# Mutating a nanobody against a DUF192 protein

The surface this nanobody covers is a set of strands rich in aromatic side chains, bordered by loops and a stretch of helix. It belongs to a DUF192 domain-containing protein from unclassified Candidatus Aminicenantes. All structures and binding changes here are computed, with none measured in the lab.

Target: MTKELLIKGRNFFFQRGWIFFGLFLLGWASVFFGQAYQNKFIPVFLPDGQKIVAELAVTPGERQRGLMFREELTANEGMLFIFEEDGLYSFWMKNMKFPLDILWLDKNKKIVHIEENVPPCQAEPCPSYTPSLPARYVLELKAGSVKNHSLQLFQQVEFILPRMKETT

Starting nanobody: QVQLQESGGGLVQAGGSLRLSCAASGTPLSNYRMGWYRQAPGKERELVAGISTSGSTNYADSVKSRFTISRDNAKNTVYLQMNSLKPEDTAVYYCAAFQDGHIFRSYWGQGTQVTVSS

Numbering runs sequentially along each chain. Each round mutates the incumbent, the best nanobody so far, and is compared with it. Mutated positions are always the binder's.

## Round 1: G101F + I103V + F104L

Q: In CDR3, G101 makes a backbone hydrogen bond to target W92, I103 nestles among target F81, F83, F91 and V138, and F104 touches target Q64 while pairing backbones with S90. What do these hydrophobic swaps do?

A: Predicted affinity is far lower, and no reliable pose emerges. Valine may fit the hydrophobic pocket poorly, but any of the three could be responsible.

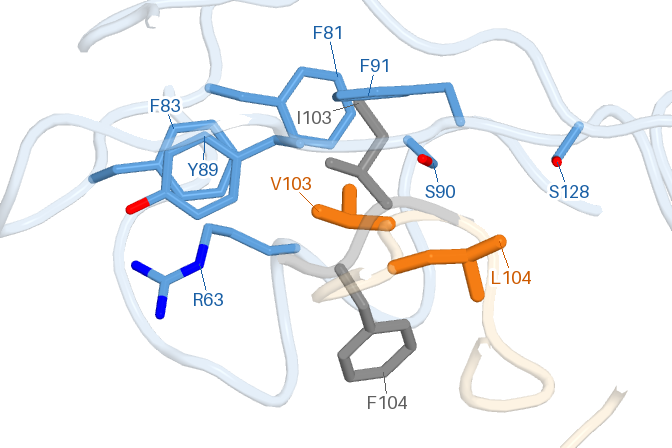
I103V and F104L near target F81, F83, S90 and F91, with old side chains gray, new ones orange and target residues blue. Throughout, dashed lines are the polar contacts of just the one model drawn; the text counts only contacts that most of the models share.

## Round 2: R33E + G101P

Q: R33, in CDR1, lies against target W92 and hydrogen-bonds to S128, while G101 bonds to W92. How do glutamate and proline fare?

A: They are expected to hurt badly, and the pose is uncertain. Glutamate reverses a charge that suits an aromatic face, and proline may distort the loop.

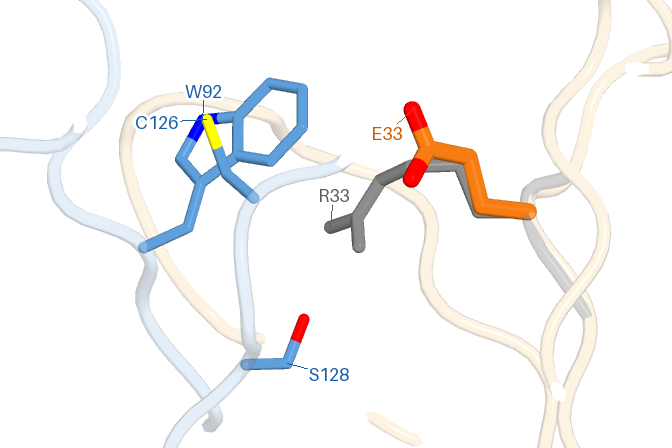
R33E overlaid on the earlier pose, beside target W92 and S128.

## Round 3: F98L + S106T

Q: F98 rests on target S90 and S128. S106 pairs backbones with target L88 and hydrogen-bonds to both L88 and S90. What follows from two conservative swaps?

A: The variant ranks lower, with no dependable pose. Leucine lacks the flat ring, and threonine's extra methyl may crowd the hydrogen bonds.

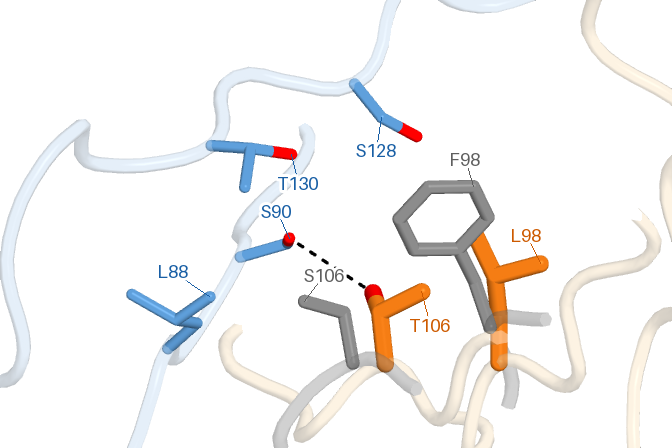
S106T and F98L near target L88, S90 and S128.

## Round 4: F98W + G101A + F104Y

Q: F98 touches target S90 and S128, G101 bonds to target W92, and F104 meets target Q64 and S90. What if each grows?

A: The calculation strongly disfavors this and cannot place the binder reliably. Crowding is possible, though its source is unclear.

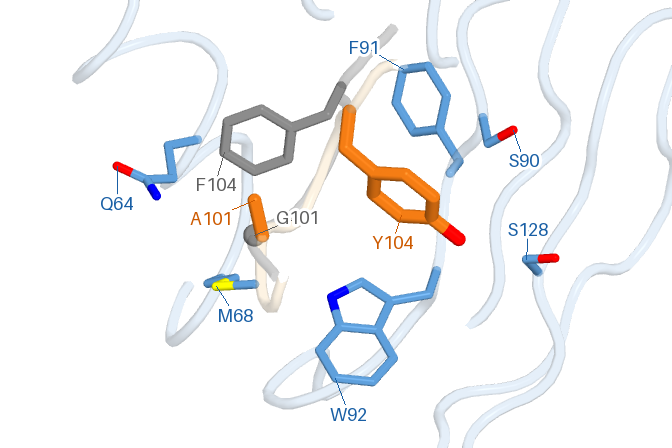
F104Y and G101A near target Q64, S90 and W92.

## Round 5: D100N + I103M

Q: D100 leans on target W92, and I103 occupies the target's F81, F83, F91 and V138 pocket. How do asparagine and methionine compare?

A: Predicted affinity is higher, and this becomes the incumbent. M103 keeps the pocket contacts, adds target Y89 and R63, and forms a backbone hydrogen bond with R63. N100 only grazes target Q64. Flexible, unbranched methionine may settle in better, though removing the negative charge could also contribute.

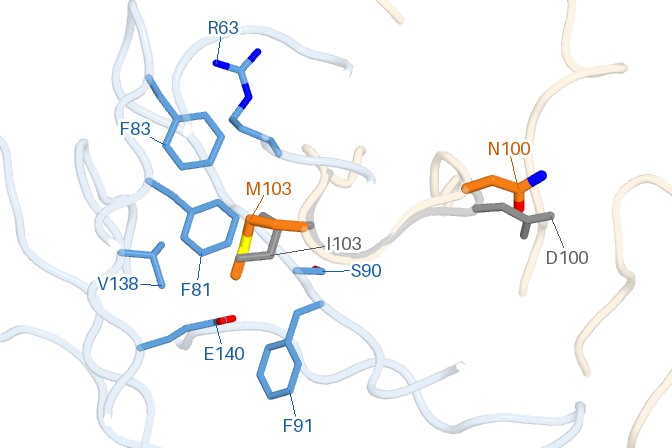
I103M and D100N near target R63, F81, F83 and F91.

## Round 6: G101V + M103A + F104G

Q: G101 bonds to target W92, M103 fills the pocket, and F104 now lies along target S90 and F91. What happens when the first grows and the others shrink?

A: The rank is essentially unchanged, so the incumbent stays. A103 loses target F83, Y89 and V138, but V101 reaches target Q64, and binder H102 gains target R65, F91 and W92. The backbone bonds at all three positions survive, which suggests that main-chain pairing does much of the work.

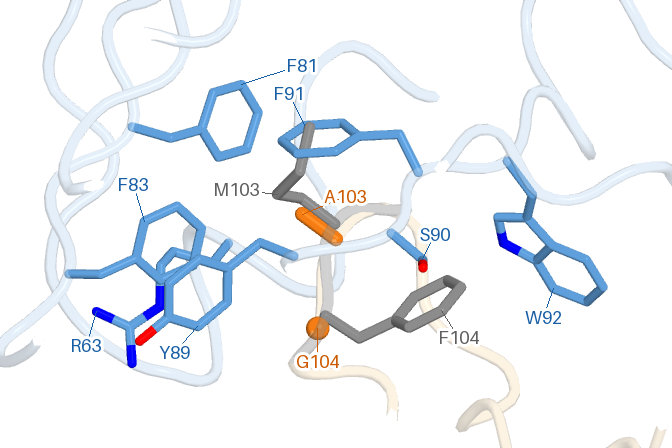
M103A and F104G near target R63, F81, S90 and F91.

## Round 7: T53Q + G101S + F104N

Q: T53, in CDR2, has no lasting target contact. G101 bonds to target W92, and F104 lies along target S90 and F91. What do polar replacements bring?

A: They are predicted to stabilize the complex, and all three carry forward. Q53 stays off the target, S101 adds target Q64, N104 keeps the backbone pairing with S90, and binder R105 gains a hydrogen bond to target Y89. The ring at 104 appears dispensable, although no single mutation can take the credit.

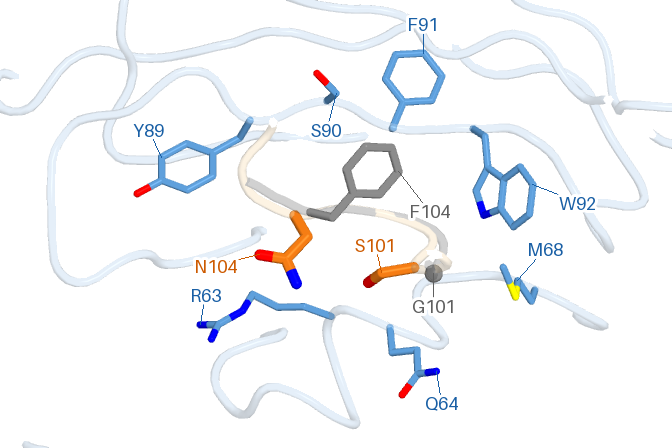
F104N and G101S near target Q64, S90 and W92.

## Round 8: N58S + F98L + S101A

Q: N58 touches target P125, F98 covers target S90 and S128, and S101 meets target Q64 and W92. What does trimming each do?

A: The design ranks far lower and has no trustworthy pose. Lost contact area may be the cause, and F98L also features in round 3.

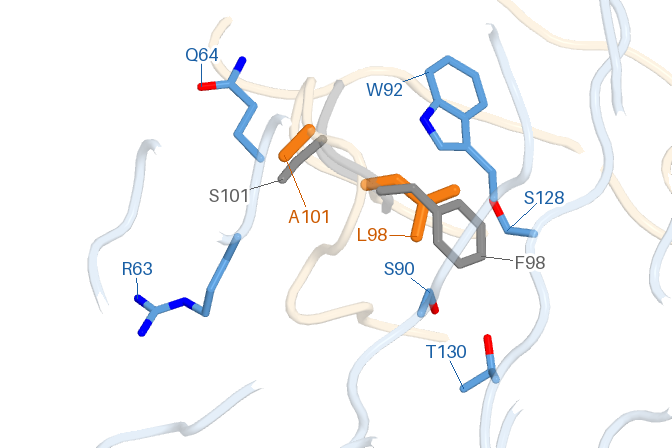
S101A and F98L near target Q64, S90, W92 and S128.

## Round 9: F98Y + S101N

Q: F98 sits on target S90 and S128, and S101 by target Q64 and W92. How are slightly larger polar side chains received?

A: Predicted affinity is much lower, with the binder's placement unresolved. The added hydroxyl or amide may lack room or a bonding partner.

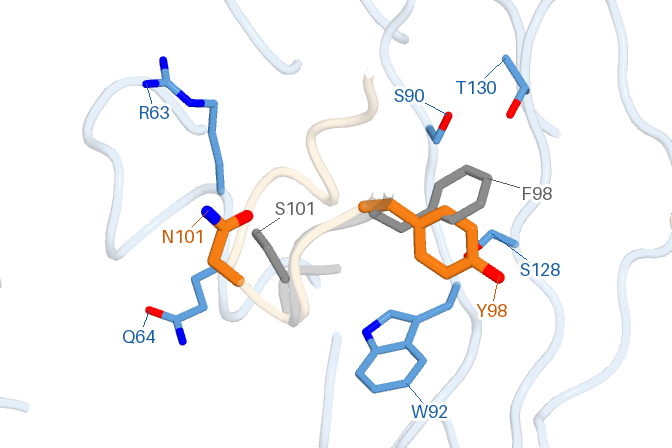
S101N and F98Y overlaid on the earlier pose, near target Q64, S90 and W92.

## Round 10: R33Y + F98W + S101D

Q: R33 and F98 both contact target S128, while R33 and S101 both contact target W92. What comes of two large rings and an acid?

A: A large destabilization is predicted, without a credible pose. The rings may compete for space near S128, and arginine's charge is gone.

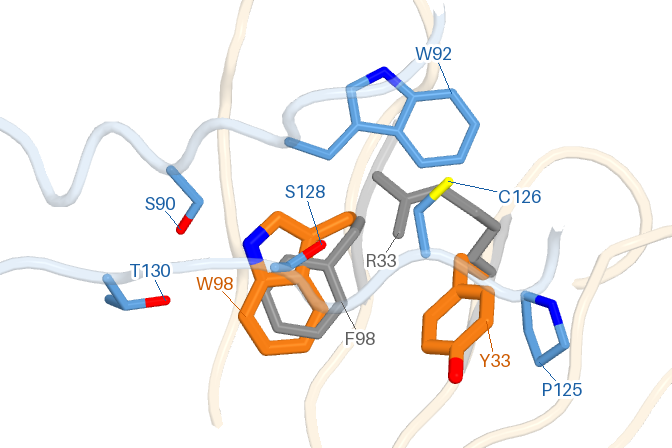
R33Y and F98W overlaid on the earlier pose, near target S90, W92 and S128.

## Round 11: N100Q + H102D + N104R

Q: N100 touches target W92, and N104 pairs with target S90. H102 pairs backbones with target Q64 and W92, contacts G66, F81 and M96, and hydrogen-bonds to E140 and the W92 backbone. How does this trio fare?

A: It is expected to hurt greatly, and no convincing pose appears. H102D is a likely culprit, since it would put a negative charge beside target E140, but it is not tested alone.

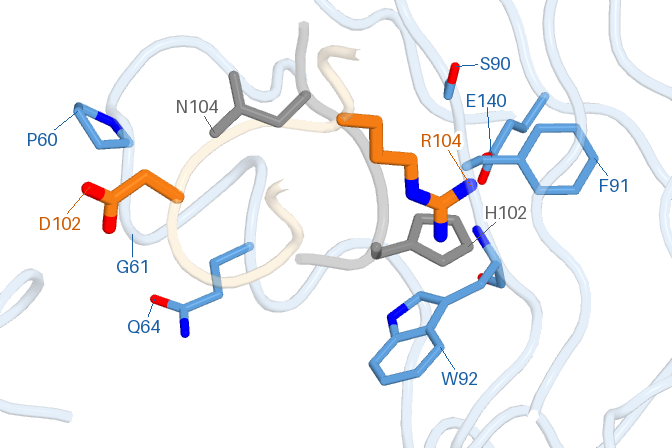
H102D and N104R overlaid on the earlier pose, near target Q64, W92 and E140.

## Round 12: R33L + N104W + S106G

Q: R33 engages target W92 and S128, N104 pairs with target S90, and S106 bonds to target L88 and S90. What if all three lose their polar ends?

A: The calculation heavily disfavors the change, leaving the pose in doubt. Losing the side-chain hydrogen bonds of R33 and S106 may explain it.

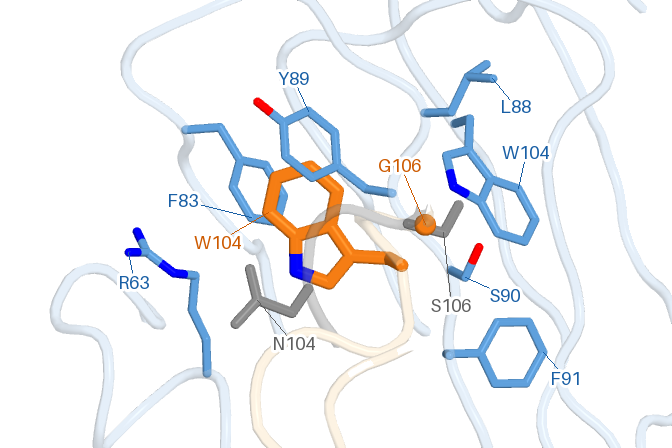
N104W and S106G overlaid on the earlier pose, near target L88, S90 and F91.

## Round 13: F98I + R105P + S106D

Q: R105 forms a salt bridge with target E85 and hydrogen-bonds to Y89 and the D86 backbone. F98 and S106 both meet target S90. What is the effect of replacing them?

A: Predicted affinity falls steeply, and no pose is dependable. Proline removes the salt bridge and may disrupt the backbone pairing on either side.

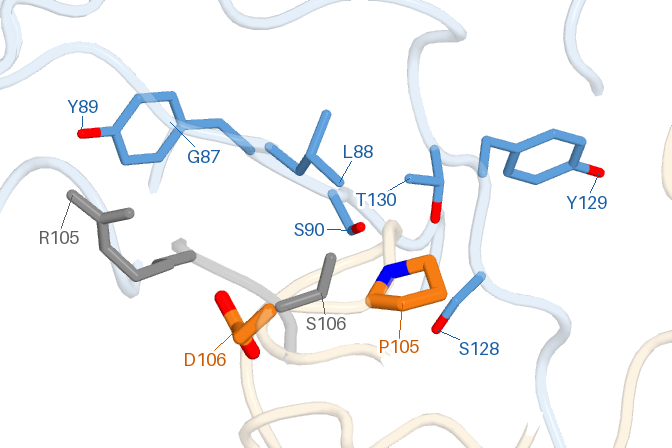
R105P and S106D overlaid on the earlier pose, near target L88, Y89 and S90.

## Round 14: N104D + R105I

Q: N104 pairs with target S90, and R105 reaches target E85, D86 and Y89. How does the charge shift play out?

A: The variant ranks much lower, with an uncertain pose. A more negative loop probably suits the target's acidic E85 and D86 poorly.

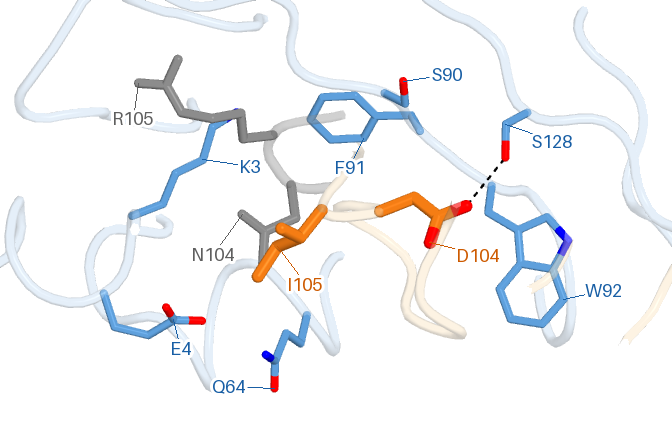
R105I and N104D with target K3, E4, Q64 and S90.

## Round 15: S52T + Q53T + S101G

Q: S52 and Q53 make no persistent target contact, while S101 meets target Q64 and W92. What does one new threonine do alongside two reversions?

A: The combination is expected to help and becomes the incumbent. T52 reaches target P125, T53 stays clear, G101 keeps its W92 bond, and binder N104 now touches and hydrogen-bonds to target Q64. Threonine's methyl suits a proline ring, and glycine may leave Q64 free for N104.

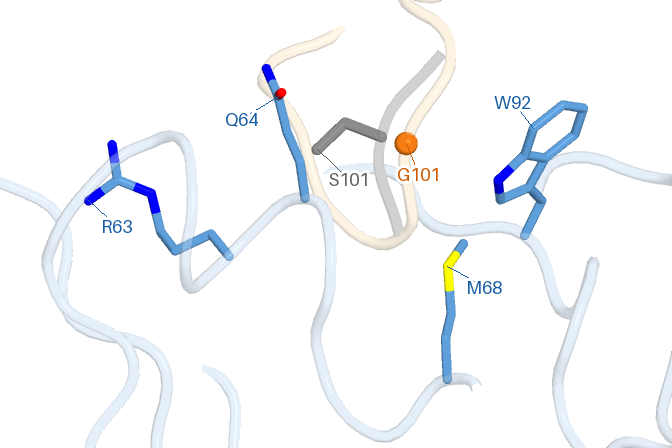
S101G near target R63, Q64 and W92.

## Round 16: R33K + N58G + S106N

Q: R33 contacts target W92 and S128, N58 touches target P125, and S106 bonds to target L88 and S90. What happens with the charge preserved?

A: The mutations are predicted to destabilize the complex severely, and the pose is unreliable. Lysine lacks arginine's flat, hydrogen-bonding end, though the other changes could matter as much.

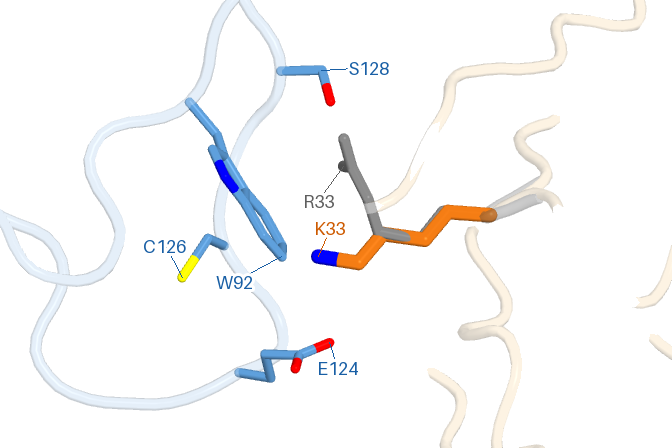
R33K overlaid on the earlier pose, beside target W92 and S128.

## Round 17: F98H + G101S + M103V

Q: F98 covers target S90 and S128, G101 bonds to target W92, and M103 fills the pocket while bonding to target R63. Where does this variant land?

A: It ranks far lower, with no firm pose. S101 is tolerated in round 7, so suspicion falls mainly on histidine and valine.

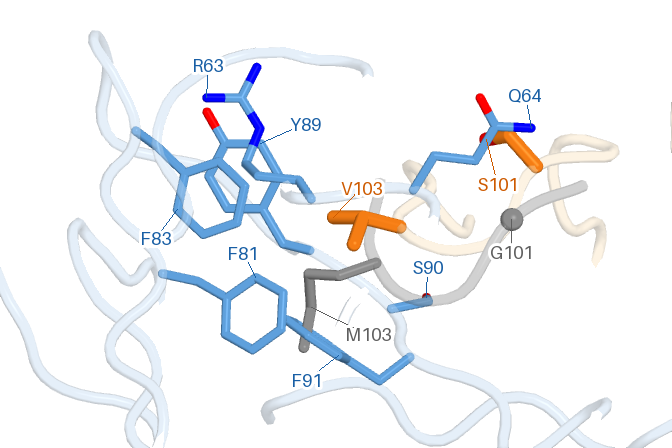
M103V and G101S near target R63, Q64, F81 and F83.

## Round 18: G101T + M103V + N104G

Q: G101 bonds to target W92, M103 to target R63 from within the pocket, and N104 to target Q64 and S90. What do these replacements yield?

A: Predicted affinity is far lower. T101 touches target Q64 and binder H102 gains target F91, but V103 loses V138 and the R63 backbone bond, and G104 loses Q64. Alanine keeps that R63 bond in round 6 while isoleucine lacks it, so branching near the backbone may matter more than size.

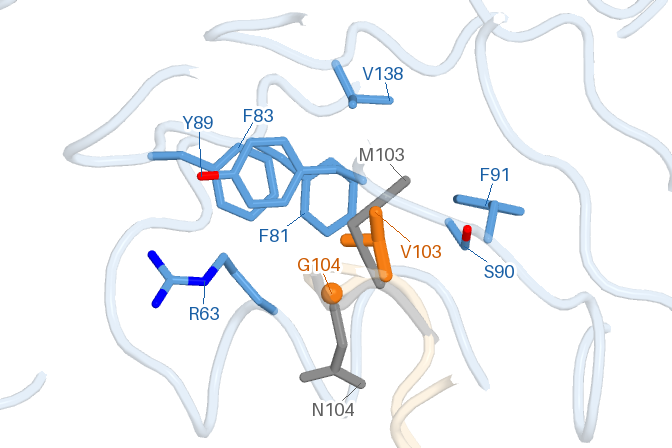
M103V and N104G near target R63, F81, S90 and V138.

## What this target wants

The best design comes from round 15 and carries S52T + D100N + I103M + F104N. It ranks far higher than the start, and its interface is predicted with confidence.

Final nanobody: QVQLQESGGGLVQAGGSLRLSCAASGTPLSNYRMGWYRQAPGKERELVAGITTSGSTNYADSVKSRFTISRDNAKNTVYLQMNSLKPEDTAVYYCAAFQNGHMNRSYWGQGTQVTVSS

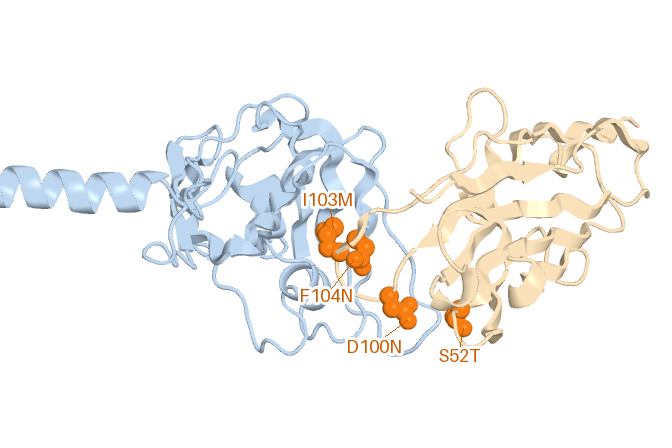
The final complex, with the target pale blue, the binder pale orange and side chains that differ from the start as orange spheres.

The predictions favor a CDR3 whose backbone, from 101 to 106, hydrogen-bonds to target R63, Q64, L88, S90 and W92. Along it, they favor histidine at 102 for target E140, methionine at 103 for the aromatic pocket, asparagine at 104 for target Q64, arginine at 105 for target E85, and serine at 106 for target L88 and S90. Glycine suits 101, although serine and valine appear in tolerated combinations.

Around that core, the favored design has R33 and N100 against target W92, F98 over target S90 and S128, T52 and N58 against target P125, and framework W108 on target T130.

The calculation disfavors every variant that replaces R33, N58, F98, H102, R105 or S106. The same holds for valine at 103 and for prolines or new acids in CDR3. Because mutations always come in groups, these preferences are inferred from combinations and remain unproven for any single position.